The target is ribose 5-phosphate isomerase from Clostridium, or possibly one domain of it: MINIEKYRVVVDVLCKYYKITNFDLLYLLKNKECKYLFLLLLKEYGCLEKDKLIDELMFSSNKSINYNLKKAEERLLINKQFRDNYVILDKTIKND

The starting design is a minibinder of 87 residues: MKKSRKIFLEAFEEELKERLGDEYDEETAELVIKALKSIAKDETGKSFDEASEGEFRSVIQEARYLAKRFKVSEDLAKLLEKFAEIA

Structure prediction before any mutation:
């Protein structure tokens, strides 16, 4: 129940930040940067459930999710704008 | 007069390979160097090769901070710490 509540907040904040109407998460996840931010935020707030991502959000496997998460973490080091976006999203979620 | 940062990084890469042996991952090392170059440009406005020695050390410390702040992979964080020890 707590994980589901935080999951909804992550989705709501991410969709609003990228101006995705009607909370179309599958559309949002087509964008690689948005997918990376999604995974990072789920990890940060303890609601990254890989079986749910595979079953409900069309992720292919645990290995694929782990690979994307590693790439997202590497992007945090390389790209200042990506870091800035992550920090803003994280602060928004924490203030909810 | 300070030596070229390019020659300095090449020596560090060679020393890292020697010290780490089987633990050295070339892809991770390339990522660390790329991150340091990106941070240098963001923080100093200079290319990494043109930064002073003090600026270079500051860039390394910022990279270490970012790696901890964002909980990056252990492989990347470990290699960055070894890079900082040699610098």
């Amino acid at each position: 129940m707590i994980n589901i509540e935080k999951y909804r907040v992550v989705v709501d904040v991410l969709c609003k930040y990228y101006k995705i109407t009607n909370f179309d998460l599958l559309y949002l996840l087509k964008n690689k940067e948005c997918k990376y931010l999604f995974l990072l935020l789920l990890k940060e707030y303890g609601c990254l459930e890989k079986d749910k991502l595979i079953d409900e959000l069309m992720f292919s496997s645990n290995k694929s999710i782990n690979y994307n998460l590693k790439k997202a973490e590497e992007r945090l080091l390389i790209n200042k704008q990506f870091r800035d976006n992550y920090v803003i999203l994280d602060k928004t979620i924490k203030n909810d | 007069m300070k030596k070229s940062r390019k020659i300095f990084l090449e020596a560090f890469e060679e020393e890292l390979k020697e010290r780490l042996g089987d633990e050295y991952d070339e892809e991770t090392a390339e990522l660390v160097i790329k991150a340091l170059k990106s941070i240098a440009k963001d923080e100093t406005g200079k290319s990494f090769d043109e930064a002073s020695e003090g600026e270079f050390r500051s860039v390394i410390q910022e990279a270490r901070y970012l790696a901890k702040r964002f909980k990056v992979s252990e492989d990347l964080a470990k290699l960055l710490e070894k890079f900082a020890e040699i610098a």

The site is a helical surface of the target. It offers the nonpolar side chains of L76, L77, I78, Y86 and V87, the acidic E44, E73, E74 and D90, and the basic K70, K71, K80 and R83. None of these binders has been made or tested, so every structure and every effect on binding is computed.

Each trial applies its swaps to the baseline, meaning the best design so far. We begin with the starting design, which the modelling cannot place reliably on the target.

Trial 1 pairs I39V, in the binder's helix 2, with S73D, in the loop between helices 3 and 4. Neither original residue has a known partner. Would these swaps be expected to raise or lower binding?

Prediction: Lower it, most likely. The binder still finds no settled position, so we have no contacts to explain the loss and cannot divide it between the shorter side chain and the added negative charge.

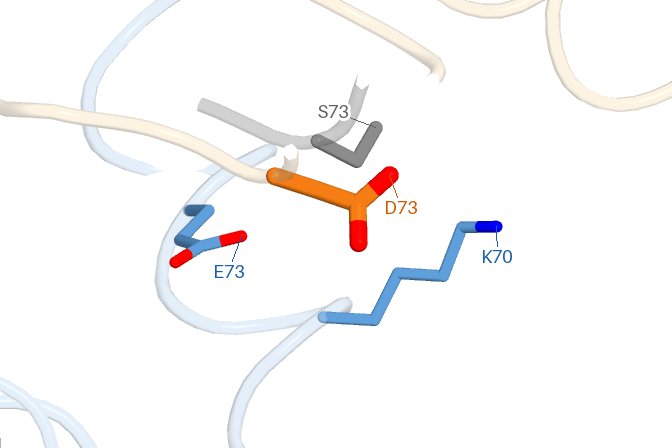
S73D near target K70 and E73, with the old side chain in gray, the new one in orange and the target's residues in blue. These views use one predicted model apiece and draw its polar contacts as dashes; some don't hold up in repeat predictions, and the text doesn't count them.

Trial 2 makes L66V in helix 3, where the leucine's contacts are likewise uncertain. Would this smaller, still nonpolar side chain disrupt binding?

Prediction: No, binding looks undisturbed. The placement remains uncertain and the baseline stays. A tie between two poorly placed designs tells us little about what this position prefers.

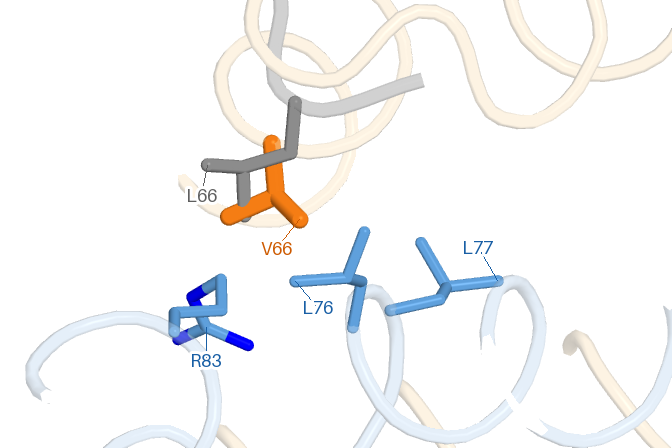
L66V with target L76, L77 and R83.

Trial 3 makes F70L, also in helix 3 and also with no established partner. Does trading an aromatic ring for leucine strengthen the binder's hold?

Prediction: No, binding gets weaker. The ring's broad surface may supply packing that leucine cannot, although without a dependable model of the complex that is only a guess.

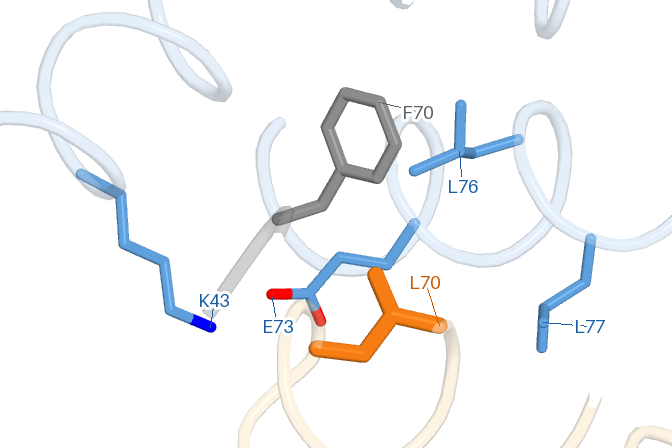
F70L with target K43, E73, L76 and L77, the old binder laid onto the new pose.

Trial 4 combines K71S in the loop with D75E in helix 4. We cannot yet say what either residue touches. Should we expect binding to rise or fall?

Prediction: It most likely falls, and the binder remains unplaced. One swap removes a positive charge and the other lengthens an acidic side chain. Either could be responsible.

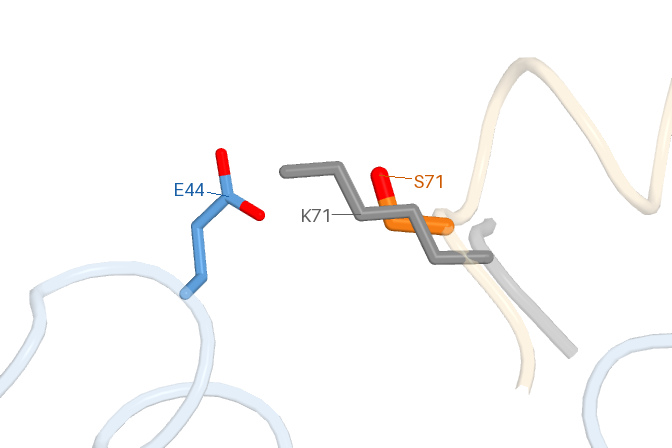
K71S with target E44.

Trial 5 makes V72L, adding one carbon to a loop residue whose contacts are unknown. Would that disrupt binding?

Prediction: No, it enhances binding, and the binder now takes up a well-defined position. L72 rests against target E73, L76 and L77. Leucine reaches farther from the backbone than valine, which plausibly lets it cover the two target leucines and shield them from water. V72L joins the baseline.

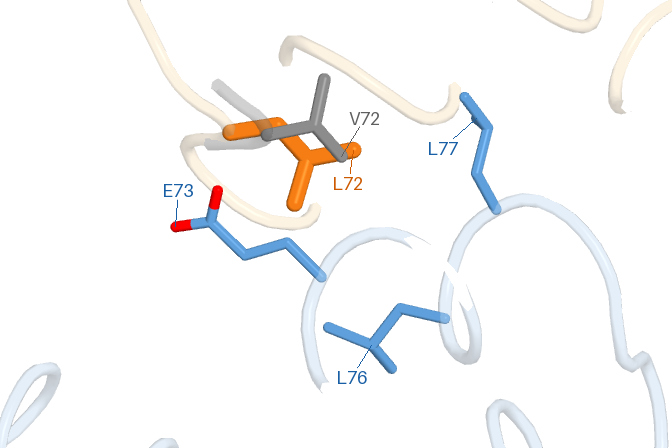
V72L with target E73, L76 and L77.

Trial 6 makes L66I. In the baseline, the binder's L66 lies against target L77 and R83. Does a side chain of the same size but a different shape strengthen the hold?

Prediction: Yes, it strengthens binding by a large margin. I66 touches the same residues, so the identity of its partners does not explain the gain. Isoleucine branches closer to the backbone and may fit more snugly between L77 and the carbon stem of R83. Valine branches there too and brought no benefit, but it is shorter and was tried before L72 was in place. L66I is carried forward.

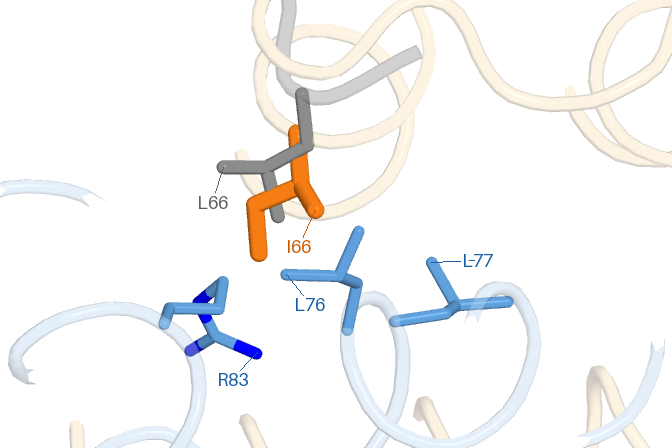
L66I with target L76, L77 and R83.

Trial 7 makes L76H in helix 4. This is the binder's own L76, which leans on target L77. Is histidine here expected to raise or lower binding?

Prediction: Lower it, in all likelihood. H76 keeps no lasting contact with the target. A flat, polar ring is probably a poor substitute for leucine beside a greasy side chain such as L77.

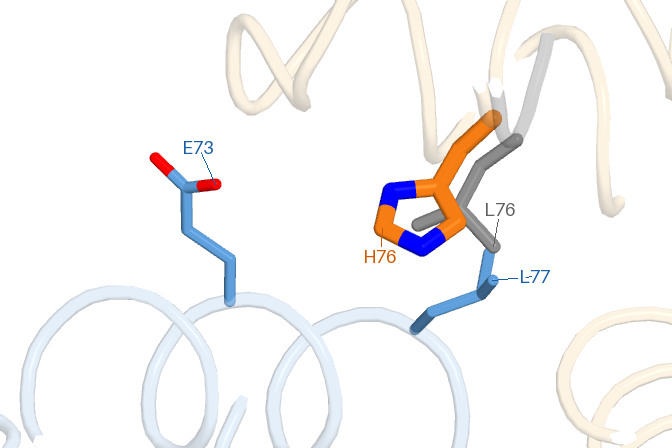
L76H with target E73 and L77.

Trial 8 repeats L76H and adds E85K, farther along helix 4. The binder's L76 meets target L77, while E85 has no regular partner on the target. Would the pair disrupt binding?

Prediction: Yes, binding is badly disrupted. Neither H76 nor K85 holds on to the target. Because L76H alone costs less, the charge reversal appears to add harm, at least alongside the histidine. The contacts do not show why, though an effect on the binder's own fold is possible.

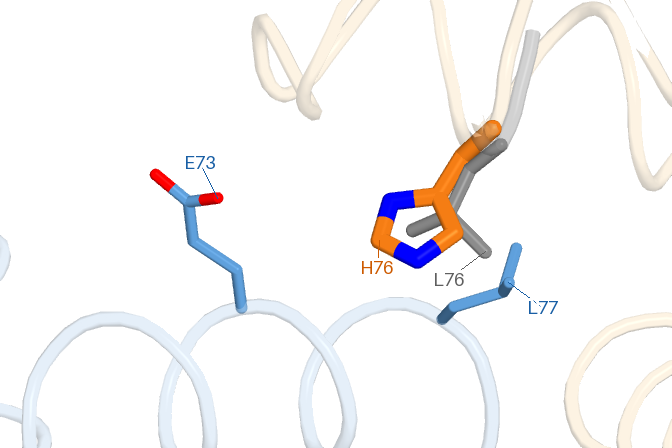
L76H with target E73 and L77, in the design that also carries E85K.

Trial 9 makes I66Q, placing an amide where isoleucine meets target L77 and R83. Does that tighten the binder's grip?

Prediction: No, binding gets much weaker, and the binder loses its defined position. Glutamine could in principle hydrogen-bond to an arginine, but this spot seems to need nonpolar packing. Burying an amide against L77 would strip away its water with little in return.

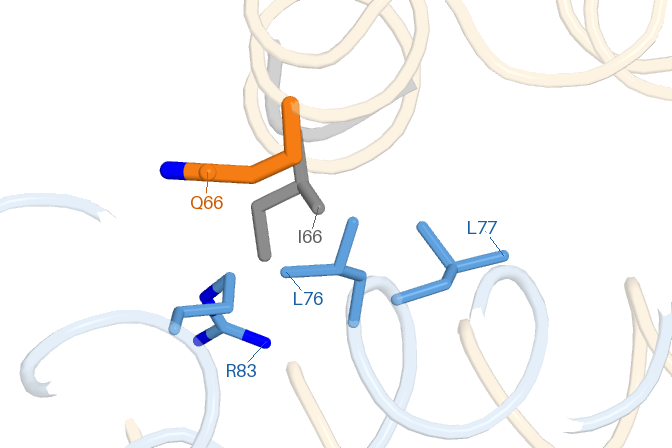
I66Q with target L76, L77 and R83.

Trial 10 makes I39M and D42S, both in helix 2. I39 only grazes target L77, and D42 sits against target K80. Which way would binding be expected to move?

Prediction: Down, most likely. M39 brushes L77 and I78, while S42 lets go of K80. Elsewhere, the binder's L31 and K34 come off target I78, and S38 loses its hydrogen bond to the I78 backbone. K34 moves against target E74 and close to the like charge of target K71. Helix 2 seems to have shifted to a poorer position, though we cannot tell which swap moves it.

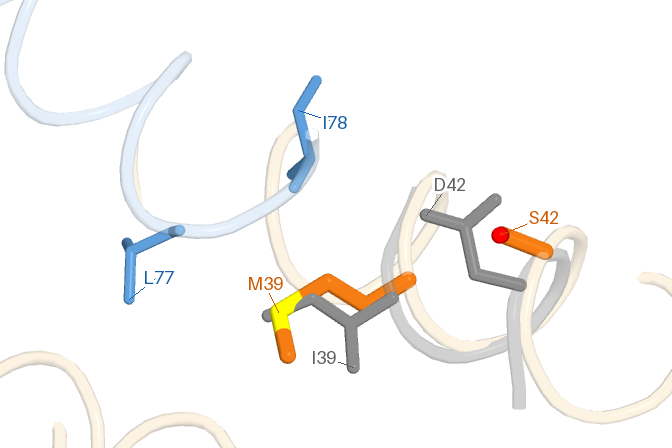
I39M and D42S with target L77 and I78, the old binder laid onto the new pose.

Trial 11 makes E27Q and S38G, again in helix 2. E27 makes glancing contact with target K70. S38 nestles against target I78 and hydrogen-bonds to its backbone. Would these swaps disrupt binding?

Prediction: Yes, binding suffers. Neither new residue stays in touch with the target. Glycine has no hydroxyl for the hydrogen bond, and glutamine has no charge to attract K70. Both losses could matter, and this trial does not separate them.

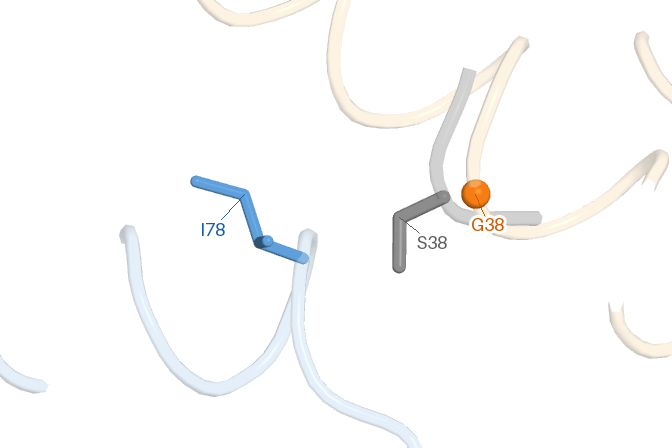
S38G with target I78.

Trial 12 makes A35G, removing a helix 2 methyl group that tucks against target L77 and I78. Does this strengthen the hold?

Prediction: No, binding stays roughly where it was. G35 only skims those residues, but the binder's L31 now reaches L77, which may make up for the missing methyl. The baseline keeps its alanine.

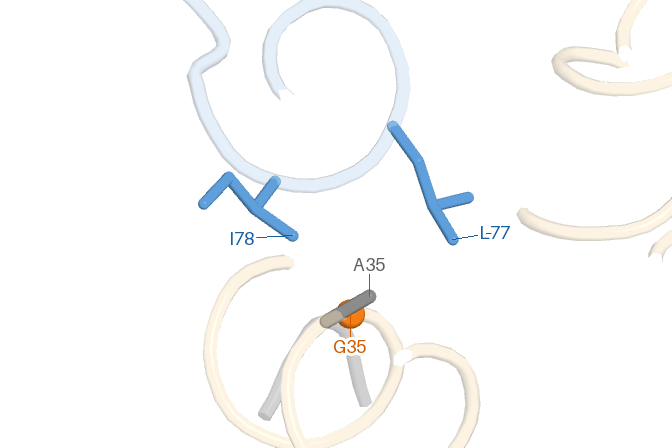
A35G with target L77 and I78.

Trial 13 combines L31V in helix 2 with S73A in the loop. L31 lies against target E74 and I78, and the backbone of S73 hydrogen-bonds to target E73. Would trimming both side chains be expected to raise or lower binding?

Prediction: Raise it, most likely. V31 keeps E74 but leaves I78 in this model. A73 preserves the hydrogen bond, which needs only the backbone, and the binder's L80 in helix 4 now meets target L77. The smaller residues may let the binder settle closer around L77, although neither swap can take the credit alone. Both enter the baseline.

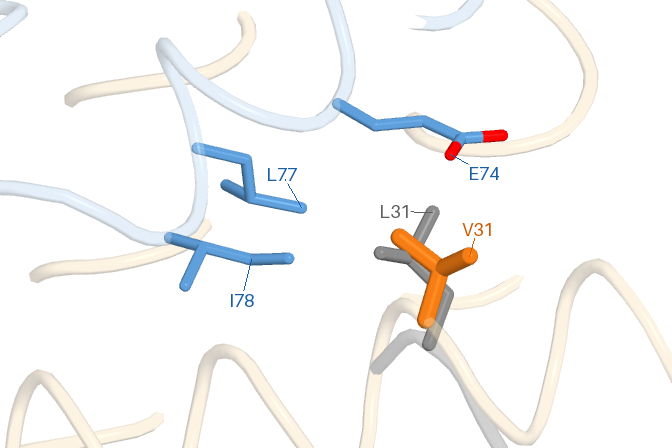
L31V with target E74, L77 and I78.

Trial 14 makes A11E in helix 1 and F56Q in helix 3. Neither original residue is in regular contact with the target. Would making both polar disrupt binding?

Prediction: No, binding improves, even though E11 and Q56 also stay clear of the target. The binder's E27 now forms a salt bridge with target K70, while also approaching the like-charged E74. The effect is presumably indirect, perhaps a small change in how the binder's helices sit together, and we cannot assign it to one swap. Both are kept.

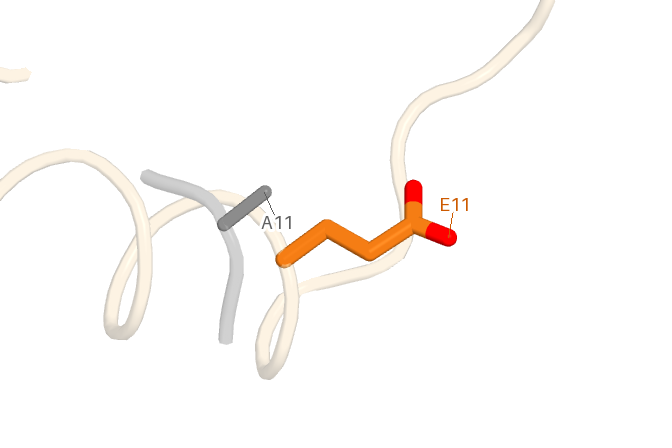
A11E, with no target residue near enough to be drawn.

Trial 15 makes L72M, where the loop leucine covers target E73, L76 and L77. Does a longer, unbranched nonpolar side chain hold the target more firmly?

Prediction: No, binding weakens. M72 retains L76 and L77 but loses E73. Nonpolar character alone seems insufficient here: methionine is more flexible and probably fills the space less well than leucine's forked tip.

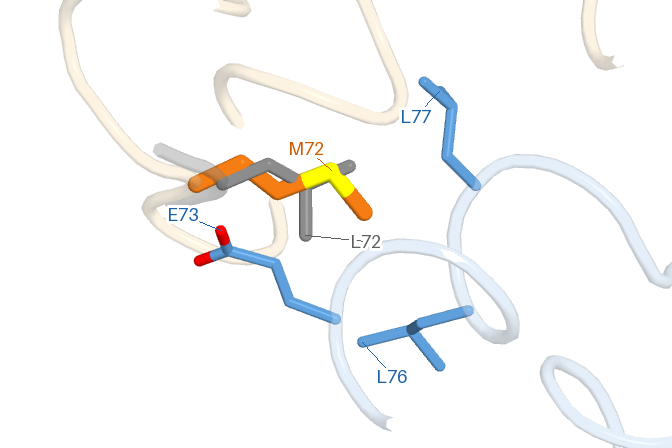
L72M with target E73, L76 and L77.

Trial 16 introduces two aromatic residues, with D42W and L72Y. D42 adjoins target K80, and L72 adjoins target E73, L76 and L77. Would we expect stronger or weaker binding?

Prediction: Far weaker, with no reliable placement left. Tyrosine may be too bulky for the space leucine fills, and tryptophan puts a large ring where an acid sat beside a lysine. Either or both could dislodge the binder.

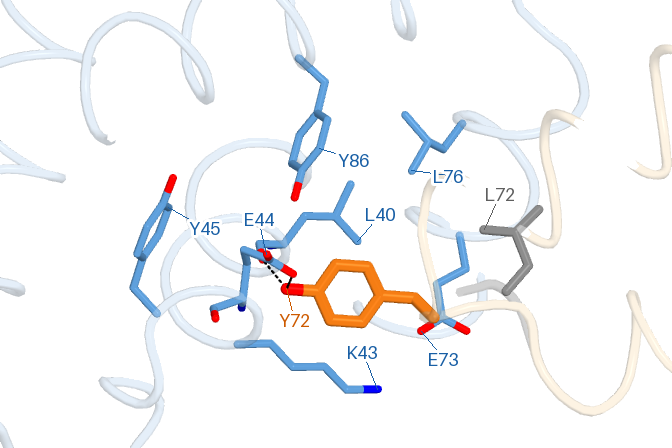
L72Y with target residues including K43, E44, E73, L76 and Y86.

Trial 17 makes I66W and L72H. Both original residues press on target L77, with I66 also reaching R83 and L72 reaching E73 and L76. Would rings at these positions disrupt binding?

Prediction: Yes, severely, and the binder again has no settled position. Tryptophan probably crowds the interface, while histidine brings polar atoms to the target's leucines. Their separate costs are unknown.

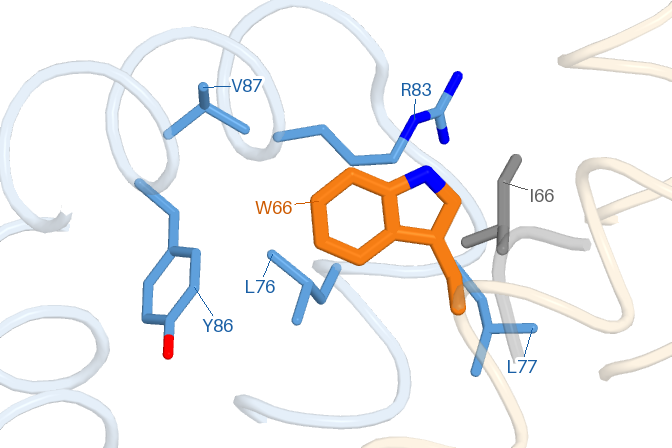
I66W with target L76, L77, R83, Y86 and V87.

The best design overall is the one from trial 14, carrying A11E, L31V, F56Q, L66I, V72L and S73A. It is predicted to bind far better than the starting design, with a confidently modelled interface.

Its sequence is: MKKSRKIFLEEFEEELKERLGDEYDEETAEVVIKALKSIAKDETGKSFDEASEGEQRSVIQEARYIAKRFKLAEDLAKLLEKFAEIA

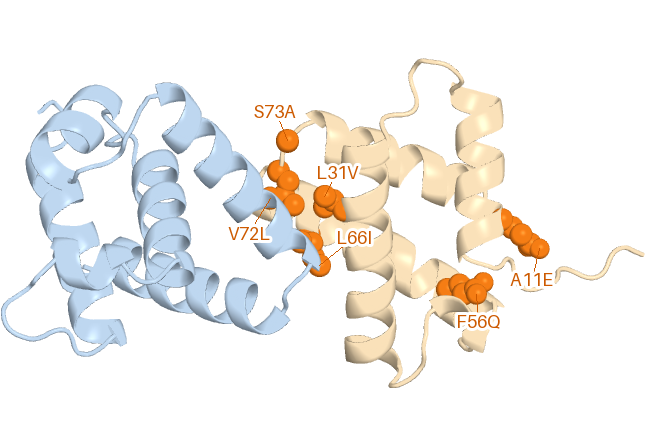
The whole final complex, with the target in pale blue, the binder in pale orange and the side chains that differ from the start as orange spheres.

So what does this target want from a binder? The predictions favor a closely fitted nonpolar cover over target L76, L77 and I78. The clearest preferences are isoleucine at binder position 66 and leucine at 72, both against L77, with the binder's L80 alongside. Leucine also does better than histidine at binder position 76. Phenylalanine is favored at 70, where in the final model it spans target L76, R83, Y86 and V87, which may explain the earlier cost of shrinking it.

Along helix 2, the modelled interface uses mostly small side chains. V31, A35 and S38 gather around target I78 together with K34, and the serine hydrogen-bonds to its backbone. Position 35 tolerates glycine. Around the edge, binder E27 pairs with target K70, binder K71 pairs with target E44, binder D42 lies against target K80, and the backbone of binder A73 bonds to target E73. These edge contacts look worth preserving, though none was tested alone.

The predictions argue against glutamine at 66, methionine at 72, and the combinations that bring rings into those two positions. They also disfavor the paired swaps that strip charges or hydrogen bonds from the edge. Finally, they suggest that residues away from the interface deserve attention, since swaps there can shift computed binding in either direction.